How does a small protein hold a surface that is part grease, part bare backbone and part charge? That is the problem posed by this site on the VRR-NUC domain of zebrafish Fanconi-associated nuclease 1. Its helices present hydrophobic side chains, a strand edge offers hydrogen bonds, and the surrounding loops carry arginines and serines.

Here is the target: VETLQDLIADVWSTQEGRVCALINWERFSTPQQAQSLVACLGGHFLSGVFLRMAKDYRHCRGGLPDLVVWSTSSNKYKLVEVKGPNDRLSQKQQIWLDELRKLGADVEVCHVT

And here is our starting minibinder, 81 residues long: LKIRLALDAEVRRVLANPGNRRARQYREAIERAARRIGDDDVYAGFSSFFYDFIDALERWIREFGKDAVVRALEALYRRRQ

Predicted complex (target, then binder):
Amino acid sequence: VETLQDLIADVWSTQEGRVCALINWERFSTPQQAQSLVACLGGHFLSGVFLRMAKDYRHCRGGLPDLVVWSTSSNKYKLVEVKGPNDRLSQKQQIWLDELRKLGADVEVCHVT
Amino acid sequence: LKIRLALDAEVRRVLANPGNRRARQYREAIERAARRIGDDDVYAGFSSFFYDFIDALERWIREFGKDAVVRALEALYRRRQ
């Protein structure tokens, strides 16, 4: 687990890859899988997300898309909100989708049965 | 196009233990996204990893103050444009 010192250094670092230190790698099957996700998302996008969260962190829990799908060979990704029948986007979800798209993210709403 | 999905541990757990409808819905959404990306090997995970950032930010804000944290992140974000 990365220390608070490491997290602060990543924020003020000139190297974009340091944001990887913020993620709990136990969520992923391998550390390399998580590192590949950060590479696909990119430091510019991630720093924009961090900034948005920092400005209003109490109200940022909830509303993010359900899934991320990514390829290491093409460095492409999609953030995916999954909607079943009669599900509608909540206000929080719509705000996050709008913010993510403004940051340049590839976001879709996937309607499934 | 035959797509191979590399699922993170949490996604794998959810899909293996199916409150049926939700697991099927996620699998369909992952496969559809993979087809649109157009590669035959893709990874899938929950975006909930972003919430790890909120926990870290909370600690930073408590320690250094919101203004200092926001200024640092604004500088980082602008440099990368």

Structures and outcomes alike are computed: a prediction, rather than an experiment, settles each comparison.

The binder lays its third and fourth helices against the target's helices, pairs a short strand with target V68 and W70, and covers the neighboring sheet with its second helix. We compare each variant with the baseline, the best design so far. Replacements always refer to the binder.

We begin with E10→R + D41→H, and predicted affinity is about the same. In the first helix, E10 forms a salt bridge with target R27, whereas arginine puts a positive charge beside another. Strand position 41 only grazes target S71 with either side chain. The salt bridge appears dispensable here, and the starting design remains our baseline.

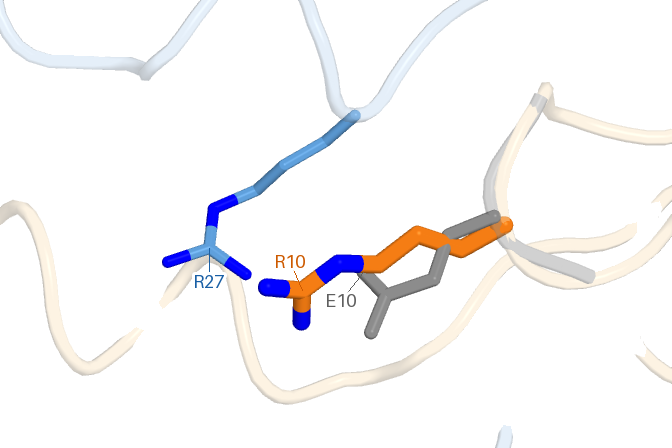
E10→R beside target R27, with the old side chain in gray, the new one in orange and target residues in blue. Here and below, any dashes link polar atoms that lie close in one sampled model; some don't hold up in repeat predictions, and the text doesn't count them.

With F50→W, the binder is predicted to bind about as well as before. From the third helix, phenylalanine sits among target L46, V49, M53 and L64. The larger indole also reaches target F45 and L79, so there seems to be room for bulk but little reward for it. We keep phenylalanine.

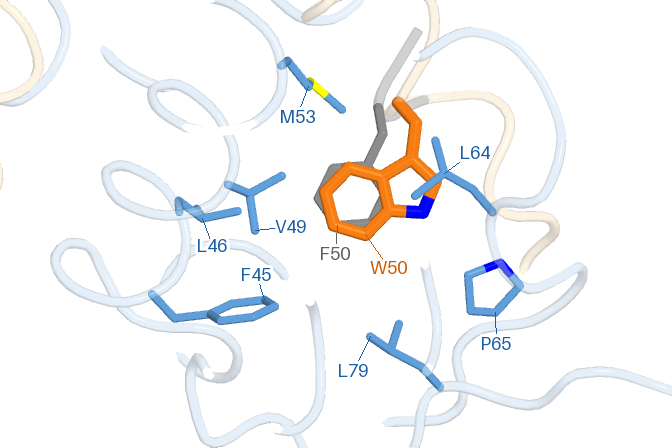
F50→W among target F45, L46, V49, M53, L64 and L79.

Y43→Q + W60→L is computed to be neutral. On the strand, glutamine gives up tyrosine's contact with target T72, hydrogen-bonds to Q33 and preserves the backbone pairing with W70. In the third helix, leucine touches target L4 in place of tryptophan's partners I8, V11 and L22. The contacts shift without a net gain, and neither replacement is retained.

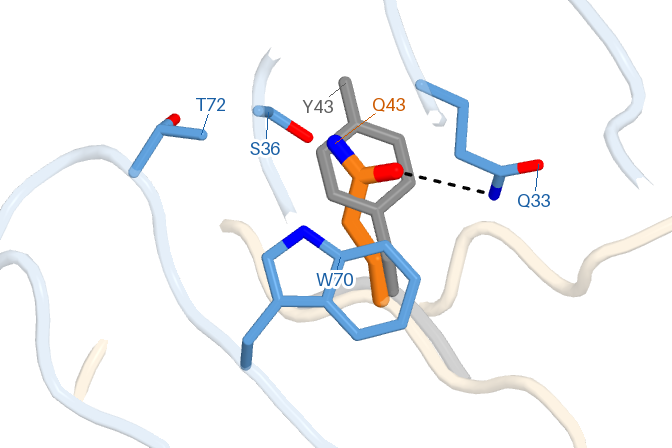
Y43→Q near target Q33, W70 and T72.

Y43→D + R80→N leaves predicted affinity essentially unchanged. Aspartate also bonds to target Q33 and maintains the pairing with W70, which needs only main-chain atoms. At the end of the fourth helix, asparagine stays against target G43, leaves H44 and forms a hydrogen bond to W12. The baseline stands.

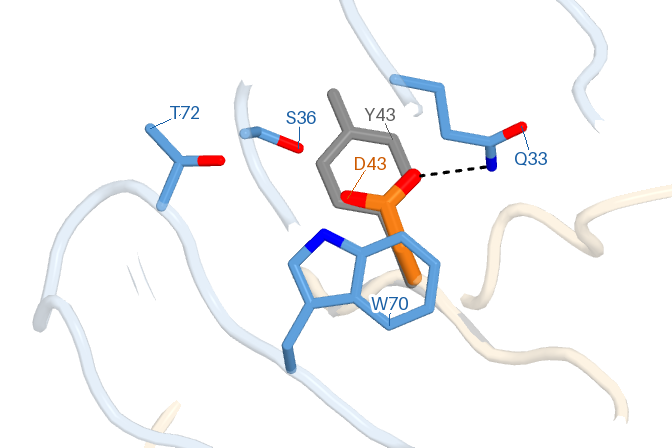
Y43→D with target Q33, S36, W70 and T72.

Now take R80→N alone: it is predicted to stabilize the complex. Arginine lies against target G43 and H44, while asparagine touches only G43. Nearby, binder Y77 gains contact with target L51 but loses its hydrogen bond to H44. These contacts do not readily explain the improvement, although the result suggests that aspartate at 43 offset it in the previous variant. N80 enters the baseline.

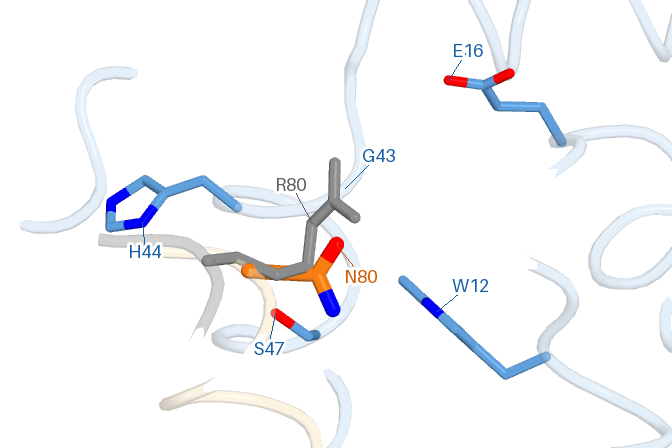
R80→N near target W12, G43, H44 and S47.

S47→T + I54→L makes no appreciable difference to predicted binding. At the start of the third helix, threonine retains serine's backbone pairing with target D66 and, with its extra methyl group, fits against D66, L67 and V68. Farther along that helix, leucine exchanges target C60 for Y57 while keeping M53 and R61. We carry neither forward.

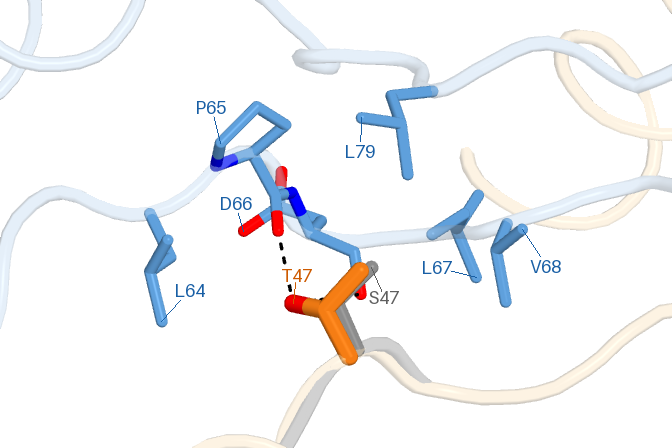
S47→T against target P65, D66, L67 and V68.

For I54→L by itself, predicted affinity again matches the baseline. Leucine now keeps isoleucine's partners, target M53, C60 and R61, and adds Y57. Binder F50 loses touch with target M53, however, so the change in branching may simply redistribute the packing. Isoleucine stays.

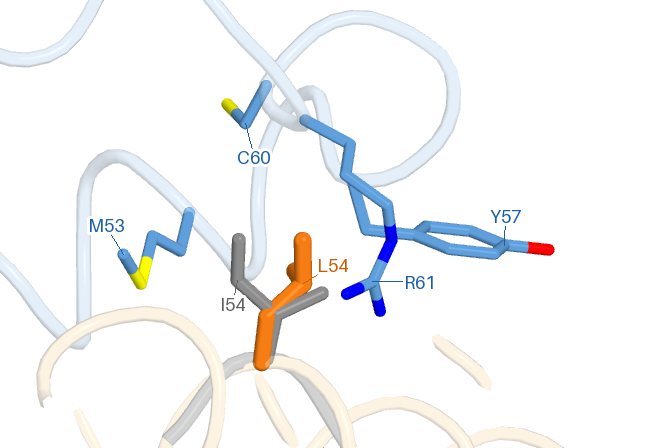
I54→L among target M53, Y57, C60 and R61.

D8→P + K66→Q is computed to be favorable. In the loop before the first helix, proline still rests on target R27 but loses the backbone hydrogen bond to it. In the fourth helix, lysine bonds to the backbone of target K55; glutamine bonds to the backbones of both A54 and K55 and leans on Y57. Proline may restrain the loop, and glutamine removes a positive charge near a target lysine, but this pair cannot tell us how to divide the credit. Both join the baseline.

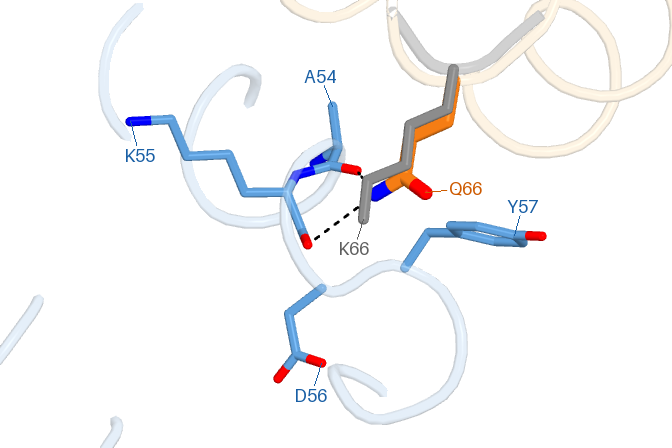
K66→Q beside target A54, K55, D56 and Y57.

The variant F50→L + V69→T is predicted to bind neither better nor worse. In this baseline, binder F50 touches target F45, V49, M53 and L64, and leucine reaches only L64. In the fourth helix, threonine meets target L4, which valine merely brushes. The contacts do not explain why so much lost packing is tolerated. We leave the baseline alone.

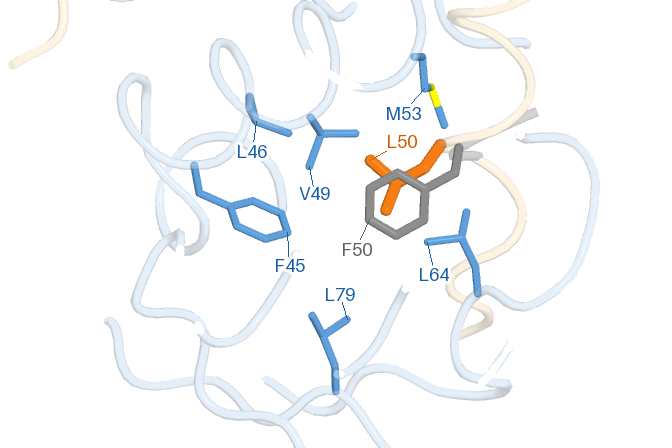
F50→L with target F45, V49, M53 and L64.

Combining S47→T + F50→L has little effect on computed stability. Threonine again settles against target D66, L67 and V68, and leucine again retains only L64. With different companion replacements giving the same answer, an aromatic ring at binder position 50 looks optional, though compensation remains possible. Neither change is adopted.

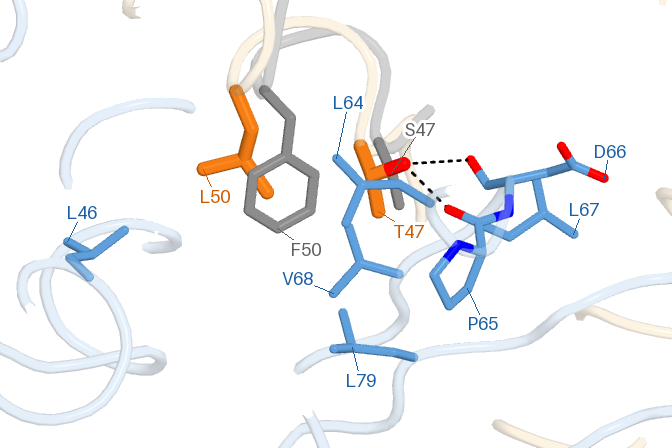
S47→T + F50→L near target L46, L64, D66, L67 and V68.

On the current baseline, I54→L is computed to be neutral. Leucine adds target Y57 to isoleucine's contacts, while binder F50 loses target M53 and binder L57 loses target A54. Gains and losses along the helix plausibly cancel, and the baseline holds.

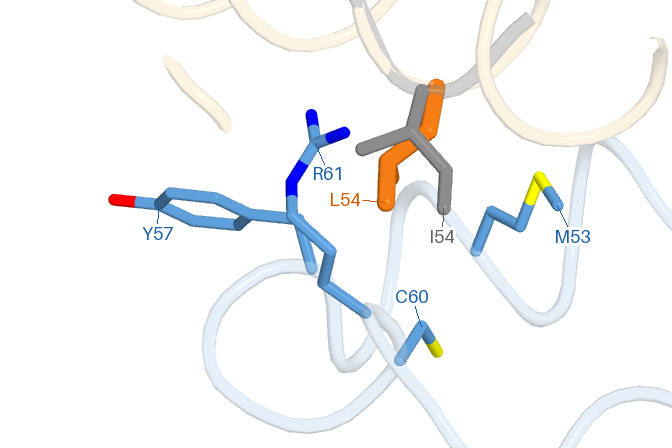
I54→L facing target M53, Y57, C60 and R61.

With P8→D, predicted affinity is lower. Proline simply rests against target R27, whereas aspartate adds both a backbone hydrogen bond and a salt bridge to it, so those contacts would suggest the opposite outcome. Because binder Q66 stays in place, this comparison isolates a benefit from proline. One reasonable inference is that its ring limits the loop's freedom and favors a useful shape. We keep P8.

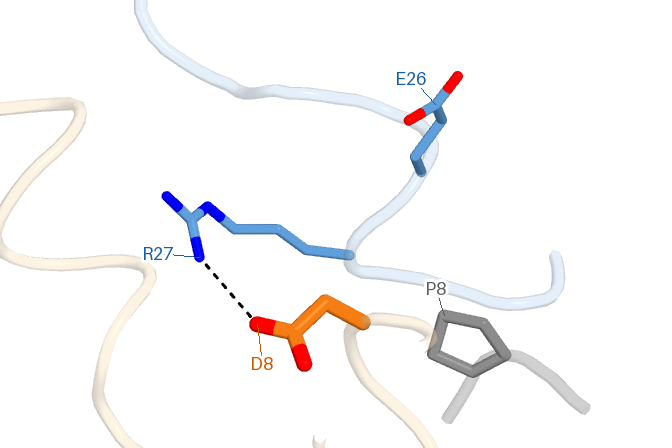
P8→D beside target E26 and R27, with the old binder laid onto the new pose.

R36→E + Y51→V is predicted to destabilize the complex. From the second helix, arginine forms a salt bridge with target E108. Glutamate pairs with target K78 instead, but also brings a negative charge close to E108. In the third helix, tyrosine lies against target R61 and L64, which the short valine scarcely reaches. Repulsion, lost packing or both could be responsible, and the variant is set aside.

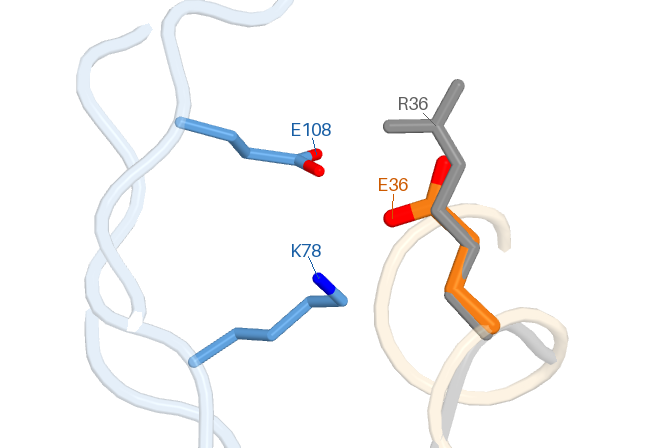
R36→E near target K78 and E108.

For Y43→L + I54→V, the prediction is essentially unchanged binding. Leucine loses target T72 but still touches Q33 and W70, with the strand pairing intact. Valine reaches the same target residues as isoleucine: M53, C60 and R61. The smaller side chains seem sufficient without offering an advantage, so the baseline stays.

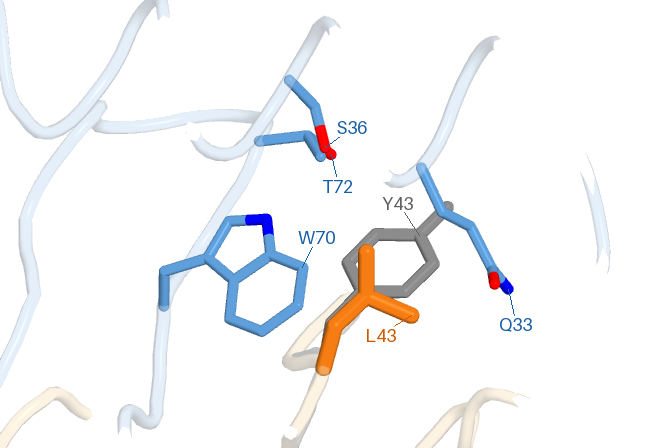
Y43→L alongside target Q33, W70 and T72.

Tested alone, S47→T is computed to be neither favorable nor unfavorable. The backbone pairing with target D66 persists, while the side-chain hydrogen bonding moves from the backbone of target L67 to that of P65 and D66. Threonine also adds close contact with target D66 through V68. Either small hydroxyl residue appears to suit this spot, and we retain serine.

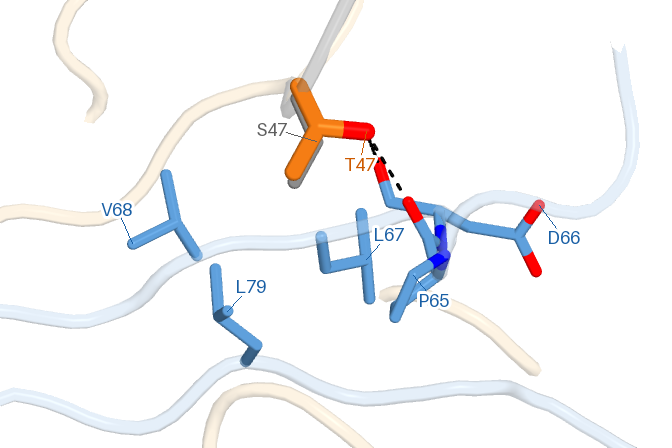
S47→T next to target P65, D66, L67 and V68.

I54→L + L57→V is predicted to bind slightly better. Leucine adds target Y57 as before, and valine, a helical turn away, keeps the old contacts with target F50, M53 and A54. Around them, binder F53 gains target M53 and binder I61 gains target A54. Since I54→L alone is neutral, the small gain seems to need valine, either in its own right or because it lets its neighbors settle. Both replacements enter the baseline.

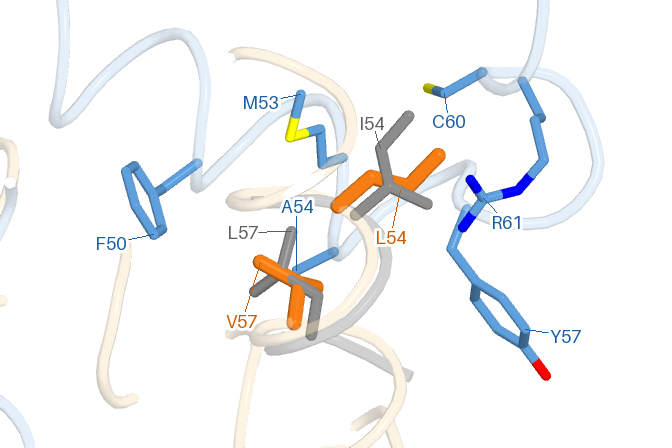
I54→L + L57→V against target F50, M53, A54, Y57, C60 and R61.

D39→Q + D52→V is computed to be unfavorable. In the loop before the pairing strand, D39 hydrogen-bonds to target S71, S73 and S74, while glutamine finds no lasting partner. In the third helix, D52 bonds to the backbone of target N24 and forms a salt bridge with R27. Valine touches target L22, I23 and N24 but can make neither polar interaction. The lost carboxylates are the likely cause, though we cannot separate their contributions. Both aspartates stay.

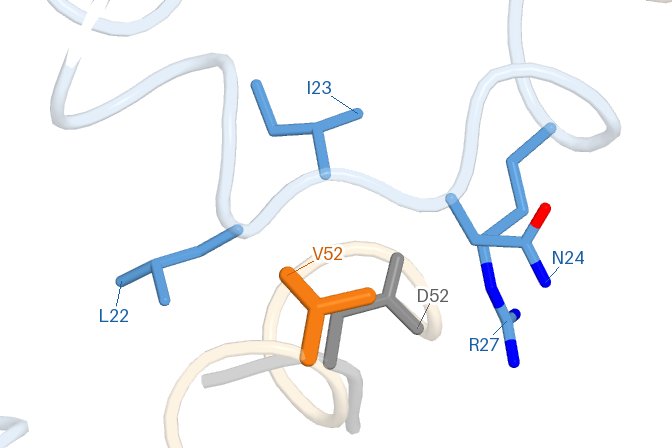
D52→V among target L22, I23, N24 and R27.

The best design overall therefore carries D8→P + I54→L + L57→V + K66→Q + R80→N. It is predicted to bind far better than the start, and its interface is modelled with confidence.

Its sequence is: LKIRLALPAEVRRVLANPGNRRARQYREAIERAARRIGDDDVYAGFSSFFYDFLDAVERWIREFGQDAVVRALEALYRRNQ

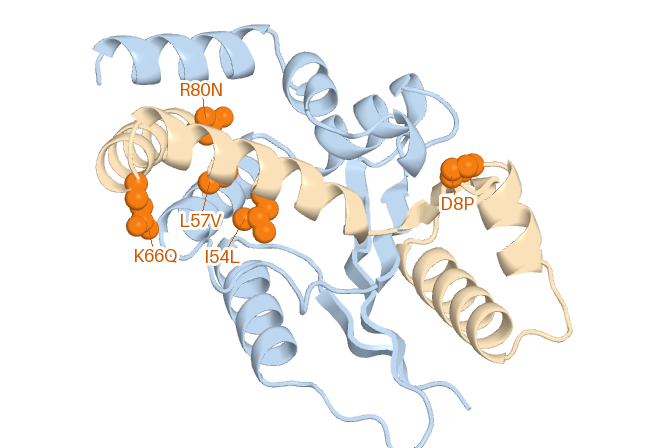
The whole final complex, with the target in pale blue, the binder in pale orange and side chains that differ from the start as orange spheres.

So what does this target want from a binder? The predictions favor a broad hydrophobic face, with binder F49, F50, F53, W60, L73 and Y77 against the target's helices and Y26, I30 and I37 over its sheet, although most of these positions are never varied. Within that face, leucine at 54 together with valine at 57 has a slight edge, and extra bulk at 50 earns nothing. Backbone hydrogen bonds from binder positions 43, 45 and 47 secure the strand edge, with some freedom of side chain at 43 and either serine or threonine at 47.

Around the rim, the predictions favor proline at 8 and asparagine at 80, accompanied by a glutamine at 66 whose own contribution is uncertain. They also favor keeping the matched partners: binder D39 with the target's serine loop, D52 with target R27, R36 with target E108, and the large ring of Y51 with target R61 and L64. The evidence for these comes from paired replacements, but it argues against reversing the charge at 36 while shrinking 51, or stripping the carboxylates from 39 and 52. And position 8 cautions us against choosing a side chain simply because it makes more contacts.